Scientist: The target is an NlpC/P60 domain-containing protein from Bacteroidota: MDCSGFTQQVARLVGIVLPRDASQQIEKGTEIGFLAEAKVSDLAFFDNEEGRITHTGVLLGNDKIIHSSGKVRIDRIDQQGIFNQELQKYTHRLRVLKNIVG

The starting antibody Fv is: VH: EVQLVQSGAEVKKPGESLKISCKGSGYTFTDYYIAWVRQMPGKGLEWMGMIFPGDSNGRYSPSFQGQVTISADKSITTAYLQWSSLKASDTAMYYCARENRDAPQALAYWGQGTLVTVSS VL: DIVMTQTPLSSPVTLGQPASISCRSSQSLSAGFGVNFLSWLQQRPGQPPRLLIYKASTRDSGVPDRFSGSGAGTDFTLKISRVEAEDVGVYYCMQDFRSPITFGGGTKVEIK

Predicted structure:
């Protein structure tokens, strides 16, 4: 299950229909400018080295995000992006946060 | 290659409306915040607010909430700052800026500035 | 709002000598594991601001290595190891951790 398929399934569990692709999902909901203002269940969107939006995940609170990246995993997140503790580096750069629940 | 090109200087009278522009190029306009920053003559920098053009929601510093409108037209990759009724205290240089790709909200790309002069 | 306090207000410096600018925030700018959301901007006379340093210590592209940033939490420093004539201008610290984005009051660097 890829990243946007995962967010699509999680959103479905709370009665929200999201489009299939991350590039379409980013168009939904209301932007949140700063991670410190985000809530549990908000979506985060990330770019690749070419600047395209290619990844998404669901915020869990307490500086954690759940996302599908090779497998479903829980990693730390800050305003720079997702930090992989095993690799000791940032693996995804944060671009925008979205509130989809309300 | 990222460029922000602002509209030209304005000379206005109190009570007039004004809409100034910031055209972005060299990147995907709808994927990055654009901020507006005021610099009053001889003074420091003040963040007025920002917009994410992909969803058209403006966000404002409390000092500017209700004083200006920030908007964007993604079809022409342009952000706007507008006043419904200018005051002499609005005389300032106004910059647009785009966030850094590697550090969100760090303002890495700046327009050349738009000088707005409001006097009778 | 996070208040950013810069010192000194003015820093007259002899060419080739170091300059040091302090910035203090009213709240921690740390997001964990060593990342601090503090930037330094340079504004030369008559020009728009230019990003020098982001994440407290990372130089932006094209910024000379005589500029260095350090600090964490609430206390940050910009250093210019050898001031050159082109470094004249006003330097601002900026926090990008919480809305609204706020700036220090500026430090004017000038050649004496």
């Amino acid at each position: 299950m890829d990243c946007s398929g995962f967010t699509q399934q999680v959103a479905r569990l709370v009665g929200i229909v999201l489009p299939r692709d991350a590039s379409q999902q980013i168009e939904k909901g209301t932007e949140i400018g700063f991670l410190a203002e985000a809530k549990v269940s908000d979506l985060a969107f990330f770019d690749n080295e070419e600047g395209r939006i290619t990844h998404t995940g669901v915020l869990l609170g307490n500086d954690k995000i759940i996302h599908s990246s090779g497998k479903v995993r829980i990693d730390r997140i800050d305003q720079q992006g997702i930090f992989n503790q095993e690799l000791q580096k940032y693996t995804h750069r944060l671009r925008v946060l979205k509130n989809i629940v309300g | 290659e990222v460029q922000l090109v602002q509209s030209g200087a304005e000379v206005k009278k109190p009570g007039e409306s004004l809409k100034i522009s910031c055209k972005g190029s060299g990147y995907t306009f709808t994927d990055y915040y654009i901020a507006w920053v005021r610099q009053m003559p001889g003074k420091g920098l003040e963040w007025m607010g920002m917009i994410f053009p992909g969803d058209s929601n403006g966000r404002y510093s409390p000092s500017f909430q209700g004083q200006v409108t920030i908007s964007a037209d993604k079809s022409i990759t342009t952000a706007y700052l507008q006043w419904s009724s200018l005051k002499a205290s609005d005389t300032a240089m106004y910059y647009c800026a785009r966030e850094n790709r590697d550090a969100p909200q760090a303002l890495a790309y700046w327009g050349q500035g738009t000088l707005v002069t409001v006097s009778s | 709002d996070i208040v950013m306090t810069q010192t000194p207000l003015s820093s007259p410096v002899t060419l080739g000598q170091p300059a040091s600018i302090s910035c203090r925030s009213s709240q921690s700018l740390s997001a964990g594991f060593g990342v601090n959301f503090l930037s330094w901007l340079q504004q030369r006379p008559g020009q728009p601001p230019r990003l020098l340093i982001y994440k407290a210590s990372t130089r932006d592209s094209g910024v000379p290595d005589r500029f260095s940033g350090s600090g964490a939490g609430t206390d940050f420093t910009l250093k210019i190891s050898r001031v050159e004539a082109e470094d004249v201008g006003v330097y601002y610290c900026m926090q990008d951790f919480r809305s609204p984005i706020t700036f220090g009051g500026g430090t004017k660097v000038e050649i004496k």

All structures and binding effects here come from computation rather than measurement.

Numbering each chain sequentially, the first variant has VH Asp31 to Glu and VH Arg101 to Asn. Asp31 touches target Ile53; Arg101 salt-bridges target Asp47 and hydrogen-bonds to the Asn48 and Glu49 backbone. Does it bind more tightly than the start?

Colleague: No, far less tightly in the prediction, with no reliable placement on the target. Asparagine may lack the reach or charge needed, but either replacement could be responsible.

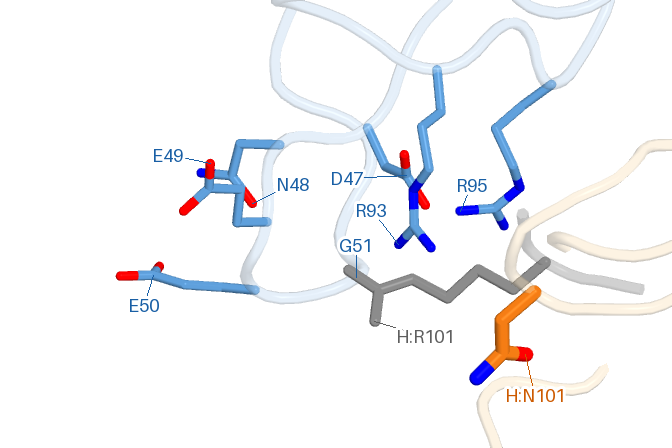
VH Arg101 to Asn near target Asp47, Asn48 and Glu49, with the old side chain gray, the new orange and target residues blue. Only one of the repeated predictions is pictured each time, with dashes for its possible hydrogen bonds; the description keeps to bonds found in a majority of the models.

Scientist: VH Gln105 hydrogen-bonds to the target's Gly33 backbone and touches Phe34, while VL Ala31 meets target Asp78. Are VH Gln105 to Tyr and VL Ala31 to Pro a help or a hindrance?

Colleague: A predicted hindrance, leaving the binding geometry uncertain. Tyrosine might crowd the site, or proline might distort its loop.

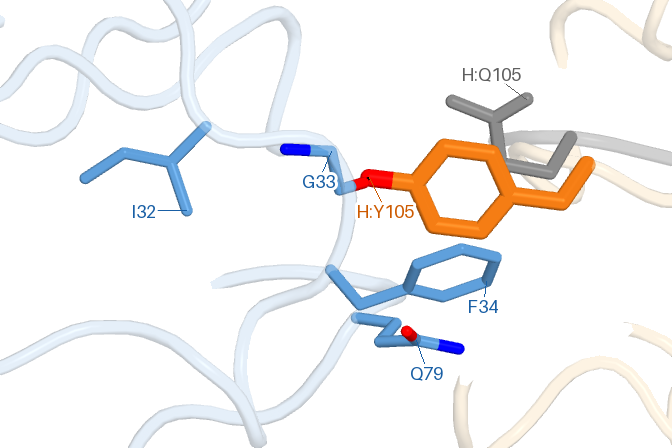
VH Gln105 to Tyr beside target Gly33 and Phe34.

Scientist: VH Pro104 only grazes target Gln79, Gln80 and Leu94. Is binding gained or reduced with Pro104 to Lys?

Colleague: Neither; predicted binding is about the same, so proline stays. Lysine merely brushes its target neighbors, apparently finding no firm partner for its charge.

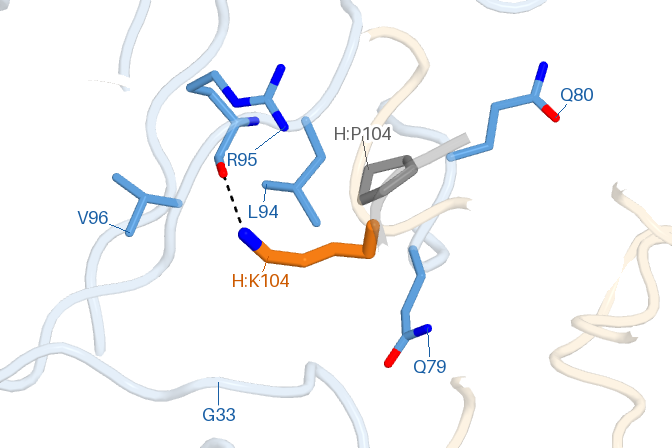
VH Pro104 to Lys near target Gln79, Leu94 and Arg95.

Scientist: What does VH Arg101 to Tyr do alone, given arginine's contacts with target Asp47, Asn48 and Glu49?

Colleague: It weakens predicted binding, and no dependable complex emerges. A flexible, positive side chain probably suits this acidic stretch better than a neutral ring.

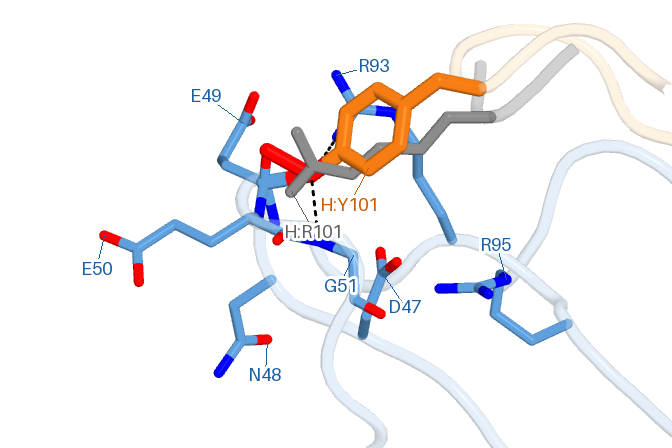
VH Arg101 to Tyr near target Asp47, Asn48 and Glu49.

Scientist: VH Arg59 salt-bridges target Glu31 and Glu37, and VL Ser99 rests against target Phe34. What would you expect from VH Arg59 to Tyr with VL Ser99 to Val?

Colleague: Expect much weaker binding, with no clear bound arrangement. Tyrosine cannot replace the charge pairing, a plausible cause, though branched valine may also fit poorly.

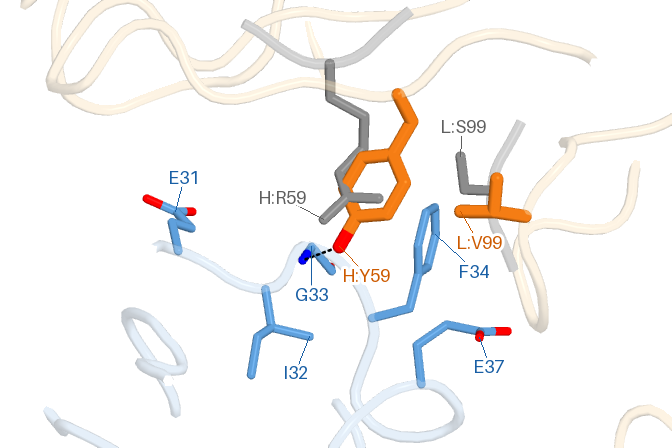
VH Arg59 to Tyr and VL Ser99 to Val near target Glu31, Phe34 and Glu37.

Scientist: Would I regret ordering VH Phe52 to Ile, VH Arg101 to Pro and VL Ile101 to Tyr together? On the target, Phe52 touches Ile26 and Val96, Arg101 pairs with Asp47, and Ile101 meets Phe34.

Colleague: Probably; predicted binding gets far worse, and the new contacts are uncertain. Reshaping hydrophobic contacts while stiffening CDR-H3 and removing a charge offers several inseparable explanations.

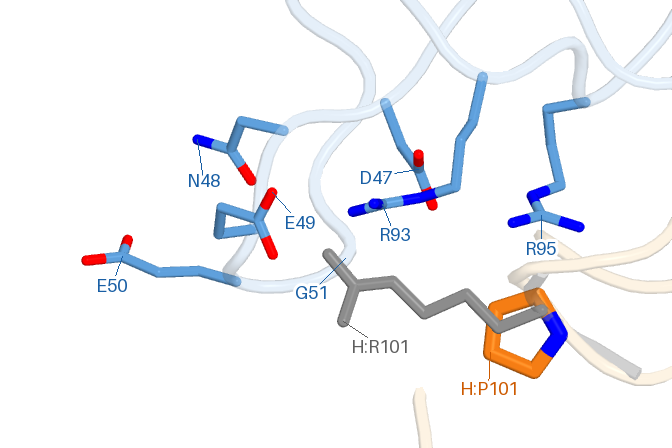
VH Arg101 to Pro, overlaid on the earlier design's pose, near target Asp47 and Glu49.

Scientist: VL Arg98 lies against target Ala36. Does the Arg98 to Gln variant bind more tightly than the start?

Colleague: Yes, it is predicted to, and becomes the best design so far. Glutamine only skims target Phe34 and Ala36. Elsewhere, target Arg95 switches its salt bridge from VH Glu99 to VH Asp31, and VL Phe33 gains contact with target Ile77. The local contacts don't explain the improvement; the interface may settle differently.

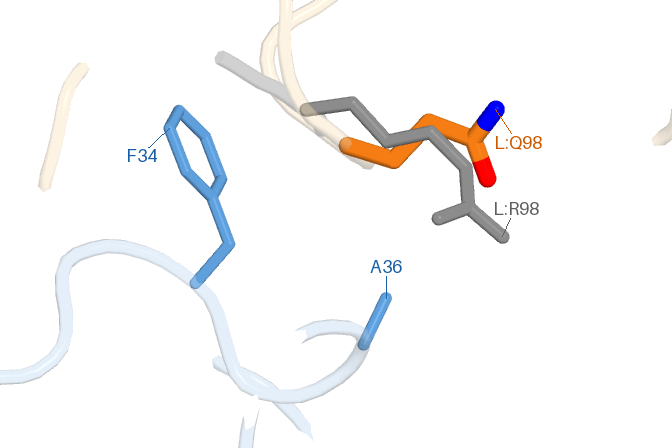
VL Arg98 to Gln beside target Phe34 and Ala36.

Scientist: Building on that, what is your verdict on VH Asp55 to Met with VL Gly34 to Ile? Asp55 salt-bridges target Lys98 and bonds to the Glu31 backbone, despite their like charges; Gly34 grazes target Phe83 and Tyr90.

Colleague: A hindrance to modelled binding. Methionine touches target Ile26 and Lys98, while isoleucine finds no steady partner. That packing probably cannot repay the lost polar bonds, including one from VH Tyr33 to the target's Ile32 backbone.

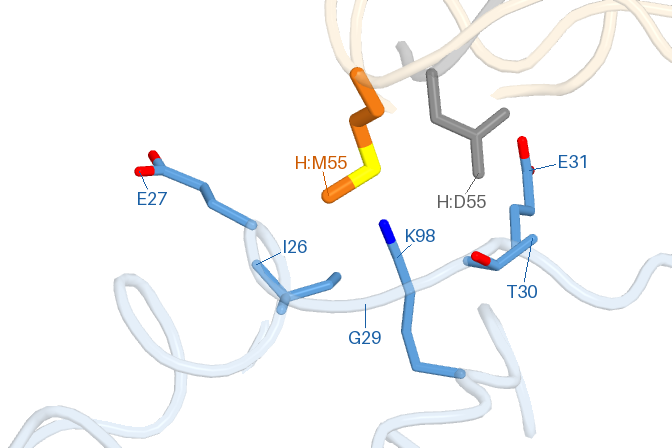
VH Asp55 to Met near target Ile26, Glu31 and Lys98.

Scientist: Is binding gained or reduced with VH Pro104 to Arg, VH Gln105 to His and VL Phe97 to Tyr? Gln105 holds target Gly33 and Phe34; the others make only glancing contacts, including with target Gln79.

Colleague: Gained, by prediction, and all three carry forward. Arginine hydrogen-bonds to target Gln79 and the Gly33 and Arg95 backbone, and lies against Leu94. Histidine preserves glutamine's contacts, tyrosine remains peripheral, and VH Arg101 loses its bridge to target Asp47. The new arginine's forked tip may make bonds that lysine could not, though its contribution isn't isolated.

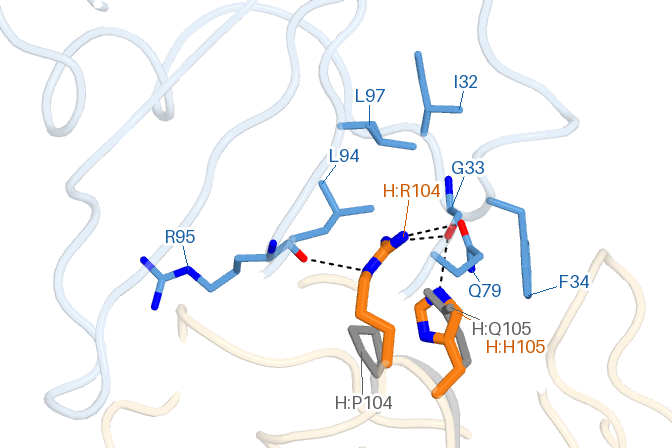
VH Pro104 to Arg and Gln105 to His among target Gly33, Phe34, Gln79, Leu94 and Arg95.

Scientist: What would you expect from VH Arg104 to Leu with VL Ser99 to Val, changing that hydrogen-bonding arginine and the serine against target Phe34?

Colleague: Expect far weaker binding than the best design so far, with no trustworthy placement. Leucine's side chain cannot hydrogen-bond, but neither can the original proline's, so valine, shared with an earlier steep loss, may matter too.

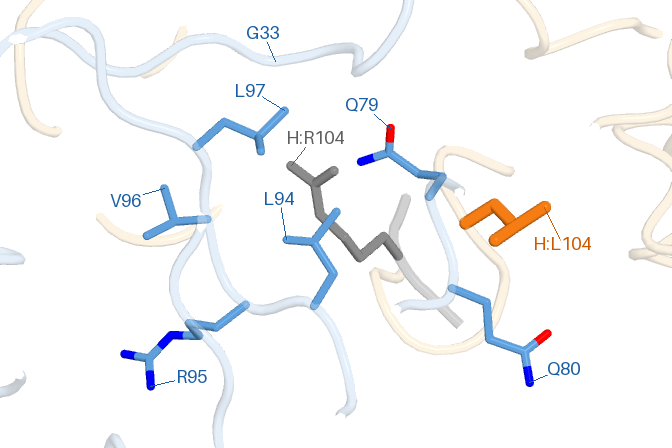
VH Arg104 to Leu near target Gly33, Gln79 and Arg95.

Scientist: VH His105 bonds to the target's Gly33 backbone and touches Phe34. Would I regret ordering His105 to Val?

Colleague: Probably; computed binding gets much worse, and the complex is poorly defined. Glutamine and histidine both offer a hydrogen bond at a moderate reach, which short, nonpolar valine cannot; that likely matters here.

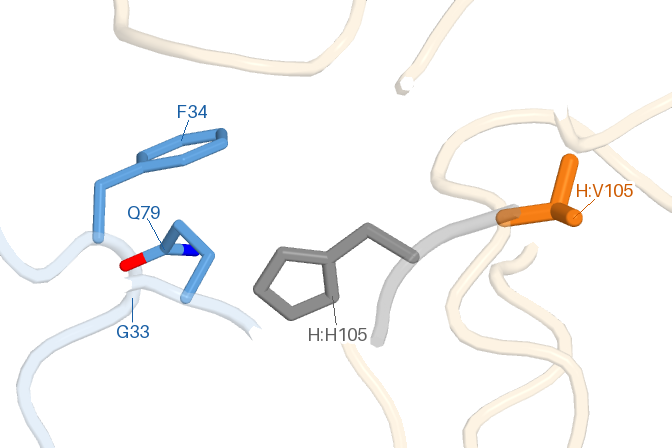
VH His105 to Val beside target Gly33 and Phe34.

Scientist: VH Asp102 salt-bridges target Arg93, while VL Val35 and Ser99 touch target Tyr90 and Phe34, respectively. Does combining VH Asp102 to Leu, VL Val35 to Ile and VL Ser99 to Thr tighten binding?

Colleague: No, predicted binding is far weaker, without a settled geometry. Losing the charge pair could explain it, as could extra bulk against either aromatic ring.

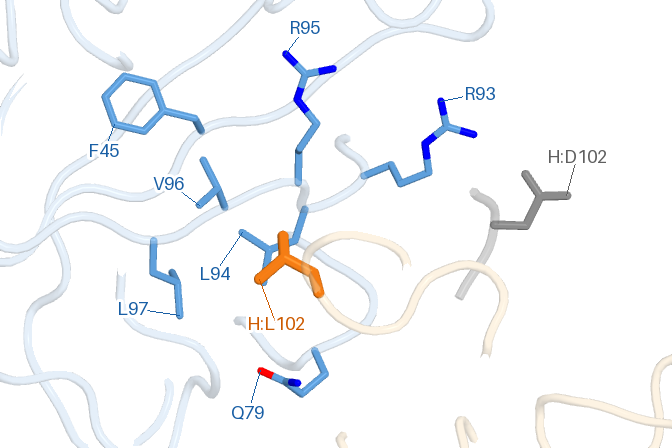
VH Asp102 to Leu, overlaid on the earlier design's pose, near target Arg93, Leu94 and Arg95.

Scientist: VL Ile101 also sits against target Phe34. Is Ile101 to Leu a help, a hindrance or neither?

Colleague: A hindrance in the prediction. Leucine still touches Phe34, but target Glu31 loses packing with VH Arg59 and lies close to the like-charged VH Asp55. Different branching may shift the fit across the interface.

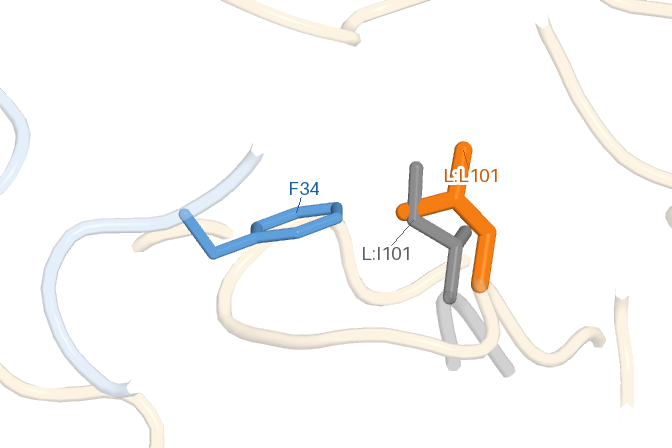
VL Ile101 to Leu beside target Phe34.

Scientist: VH Asp31 now pairs with target Arg95, and VH Tyr33 covers target Glu31 and Gly33, hydrogen-bonding to Glu31 and the Ile32 backbone. Is binding gained or reduced with Asp31 to Gln plus Tyr33 to Asn?

Colleague: Greatly reduced, as modelled. Glutamine hydrogen-bonds to target Arg95 and asparagine to target Glu31, but the salt bridge, ring packing and backbone bond disappear. Those losses probably outweigh a new bridge between VH Arg104 and target Glu31.

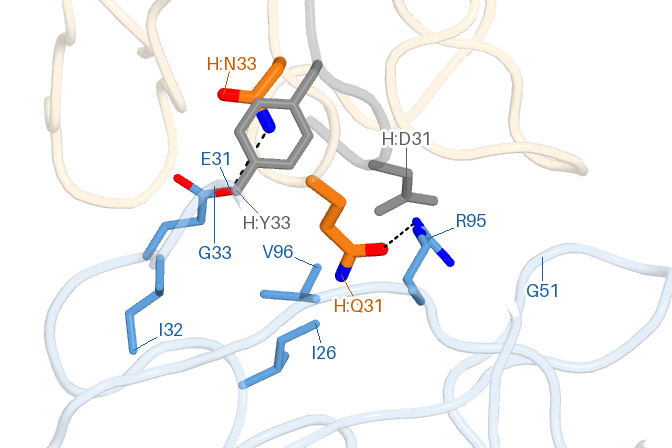
VH Asp31 to Gln and Tyr33 to Asn near target Glu31, Ile32 and Arg95.

Scientist: VH Gly54 has no lasting target contact, and VH Asn57 just brushes target Thr30 and Glu31. What do Gly54 to Leu and Asn57 to Arg do?

Colleague: They strengthen predicted binding, and both are kept. Leucine nestles against target Ile26 and Glu27, and arginine against Thr30. The longer side chains seem to extend CDR-H2 over underused surface, though their shares are unknown.

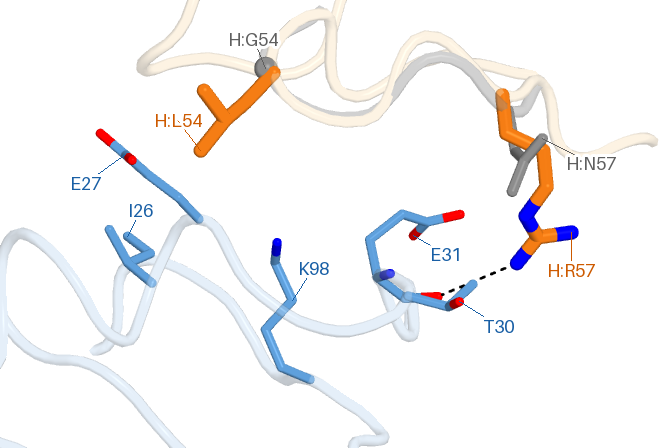
VH Gly54 to Leu and Asn57 to Arg near target Ile26, Glu27 and Thr30.

Scientist: What would you expect from VH Asp55 to Lys with VL Gly34 to Ile? Asp55 still engages target Glu31 and Lys98; Gly34 skims target Asp78 and Tyr90.

Colleague: Expect weaker binding than the best design so far. Lysine scarcely reaches target Glu27 and Lys98, and VH Arg57 loses target Thr30, although isoleucine meets target Phe83. As with methionine, giving up aspartate's bonds is a likely cost, but both variants also carry that isoleucine.

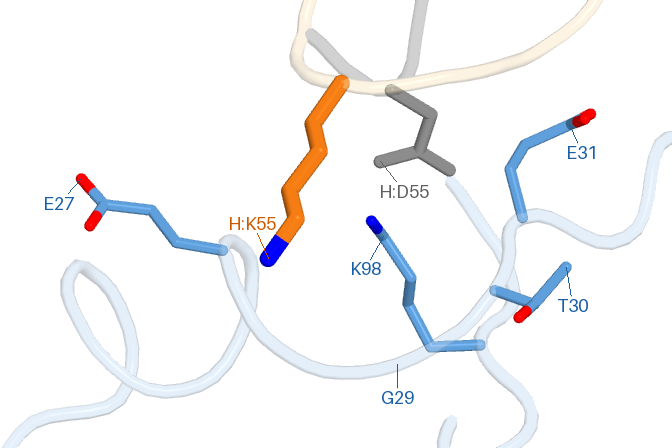
VH Asp55 to Lys near target Glu27, Glu31 and Lys98.

Scientist: Which design comes out best overall?

Colleague: The one with VH Leu54, Arg57, Arg104 and His105, plus VL Tyr97 and Gln98. It is predicted to bind far better than the start, through a confidently modelled interface: VH: EVQLVQSGAEVKKPGESLKISCKGSGYTFTDYYIAWVRQMPGKGLEWMGMIFPLDSRGRYSPSFQGQVTISADKSITTAYLQWSSLKASDTAMYYCARENRDARHALAYWGQGTLVTVSS VL: DIVMTQTPLSSPVTLGQPASISCRSSQSLSAGFGVNFLSWLQQRPGQPPRLLIYKASTRDSGVPDRFSGSGAGTDFTLKISRVEAEDVGVYYCMQDYQSPITFGGGTKVEIK

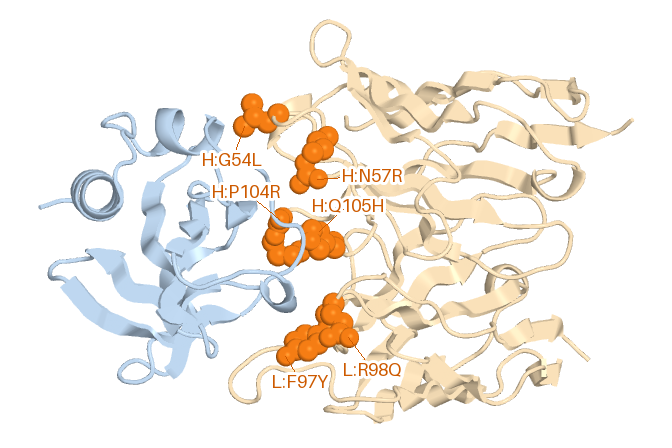
The final complex, with the target pale blue, the binder pale orange and side chains differing from the start as orange spheres.

Scientist: So what does this target want from a binder?

Colleague: The predictions favor complementary charges: VH Arg59 facing target Glu31 and Glu37, and VH Asp31, Asp55 and Asp102 facing target Arg95, Lys98 and Arg93, respectively. They also favor side chains that hydrogen-bond to the target's backbone, namely VH Tyr33, Arg104 and His105. Around target Phe34, shape appears important, with isoleucine preferred at VL 101 and small serine at VL 99. VH Leu54 and Arg57 add packing along the edge.

The clearest things to avoid are tyrosine for VH Arg101, valine for VH His105 and leucine for VL Ile101, while glutamine is preferable to arginine at VL 98. Combined replacements give less certain evidence, but argue against removing those complementary charges, shrinking VH Tyr33 or putting a branched side chain at VL 99.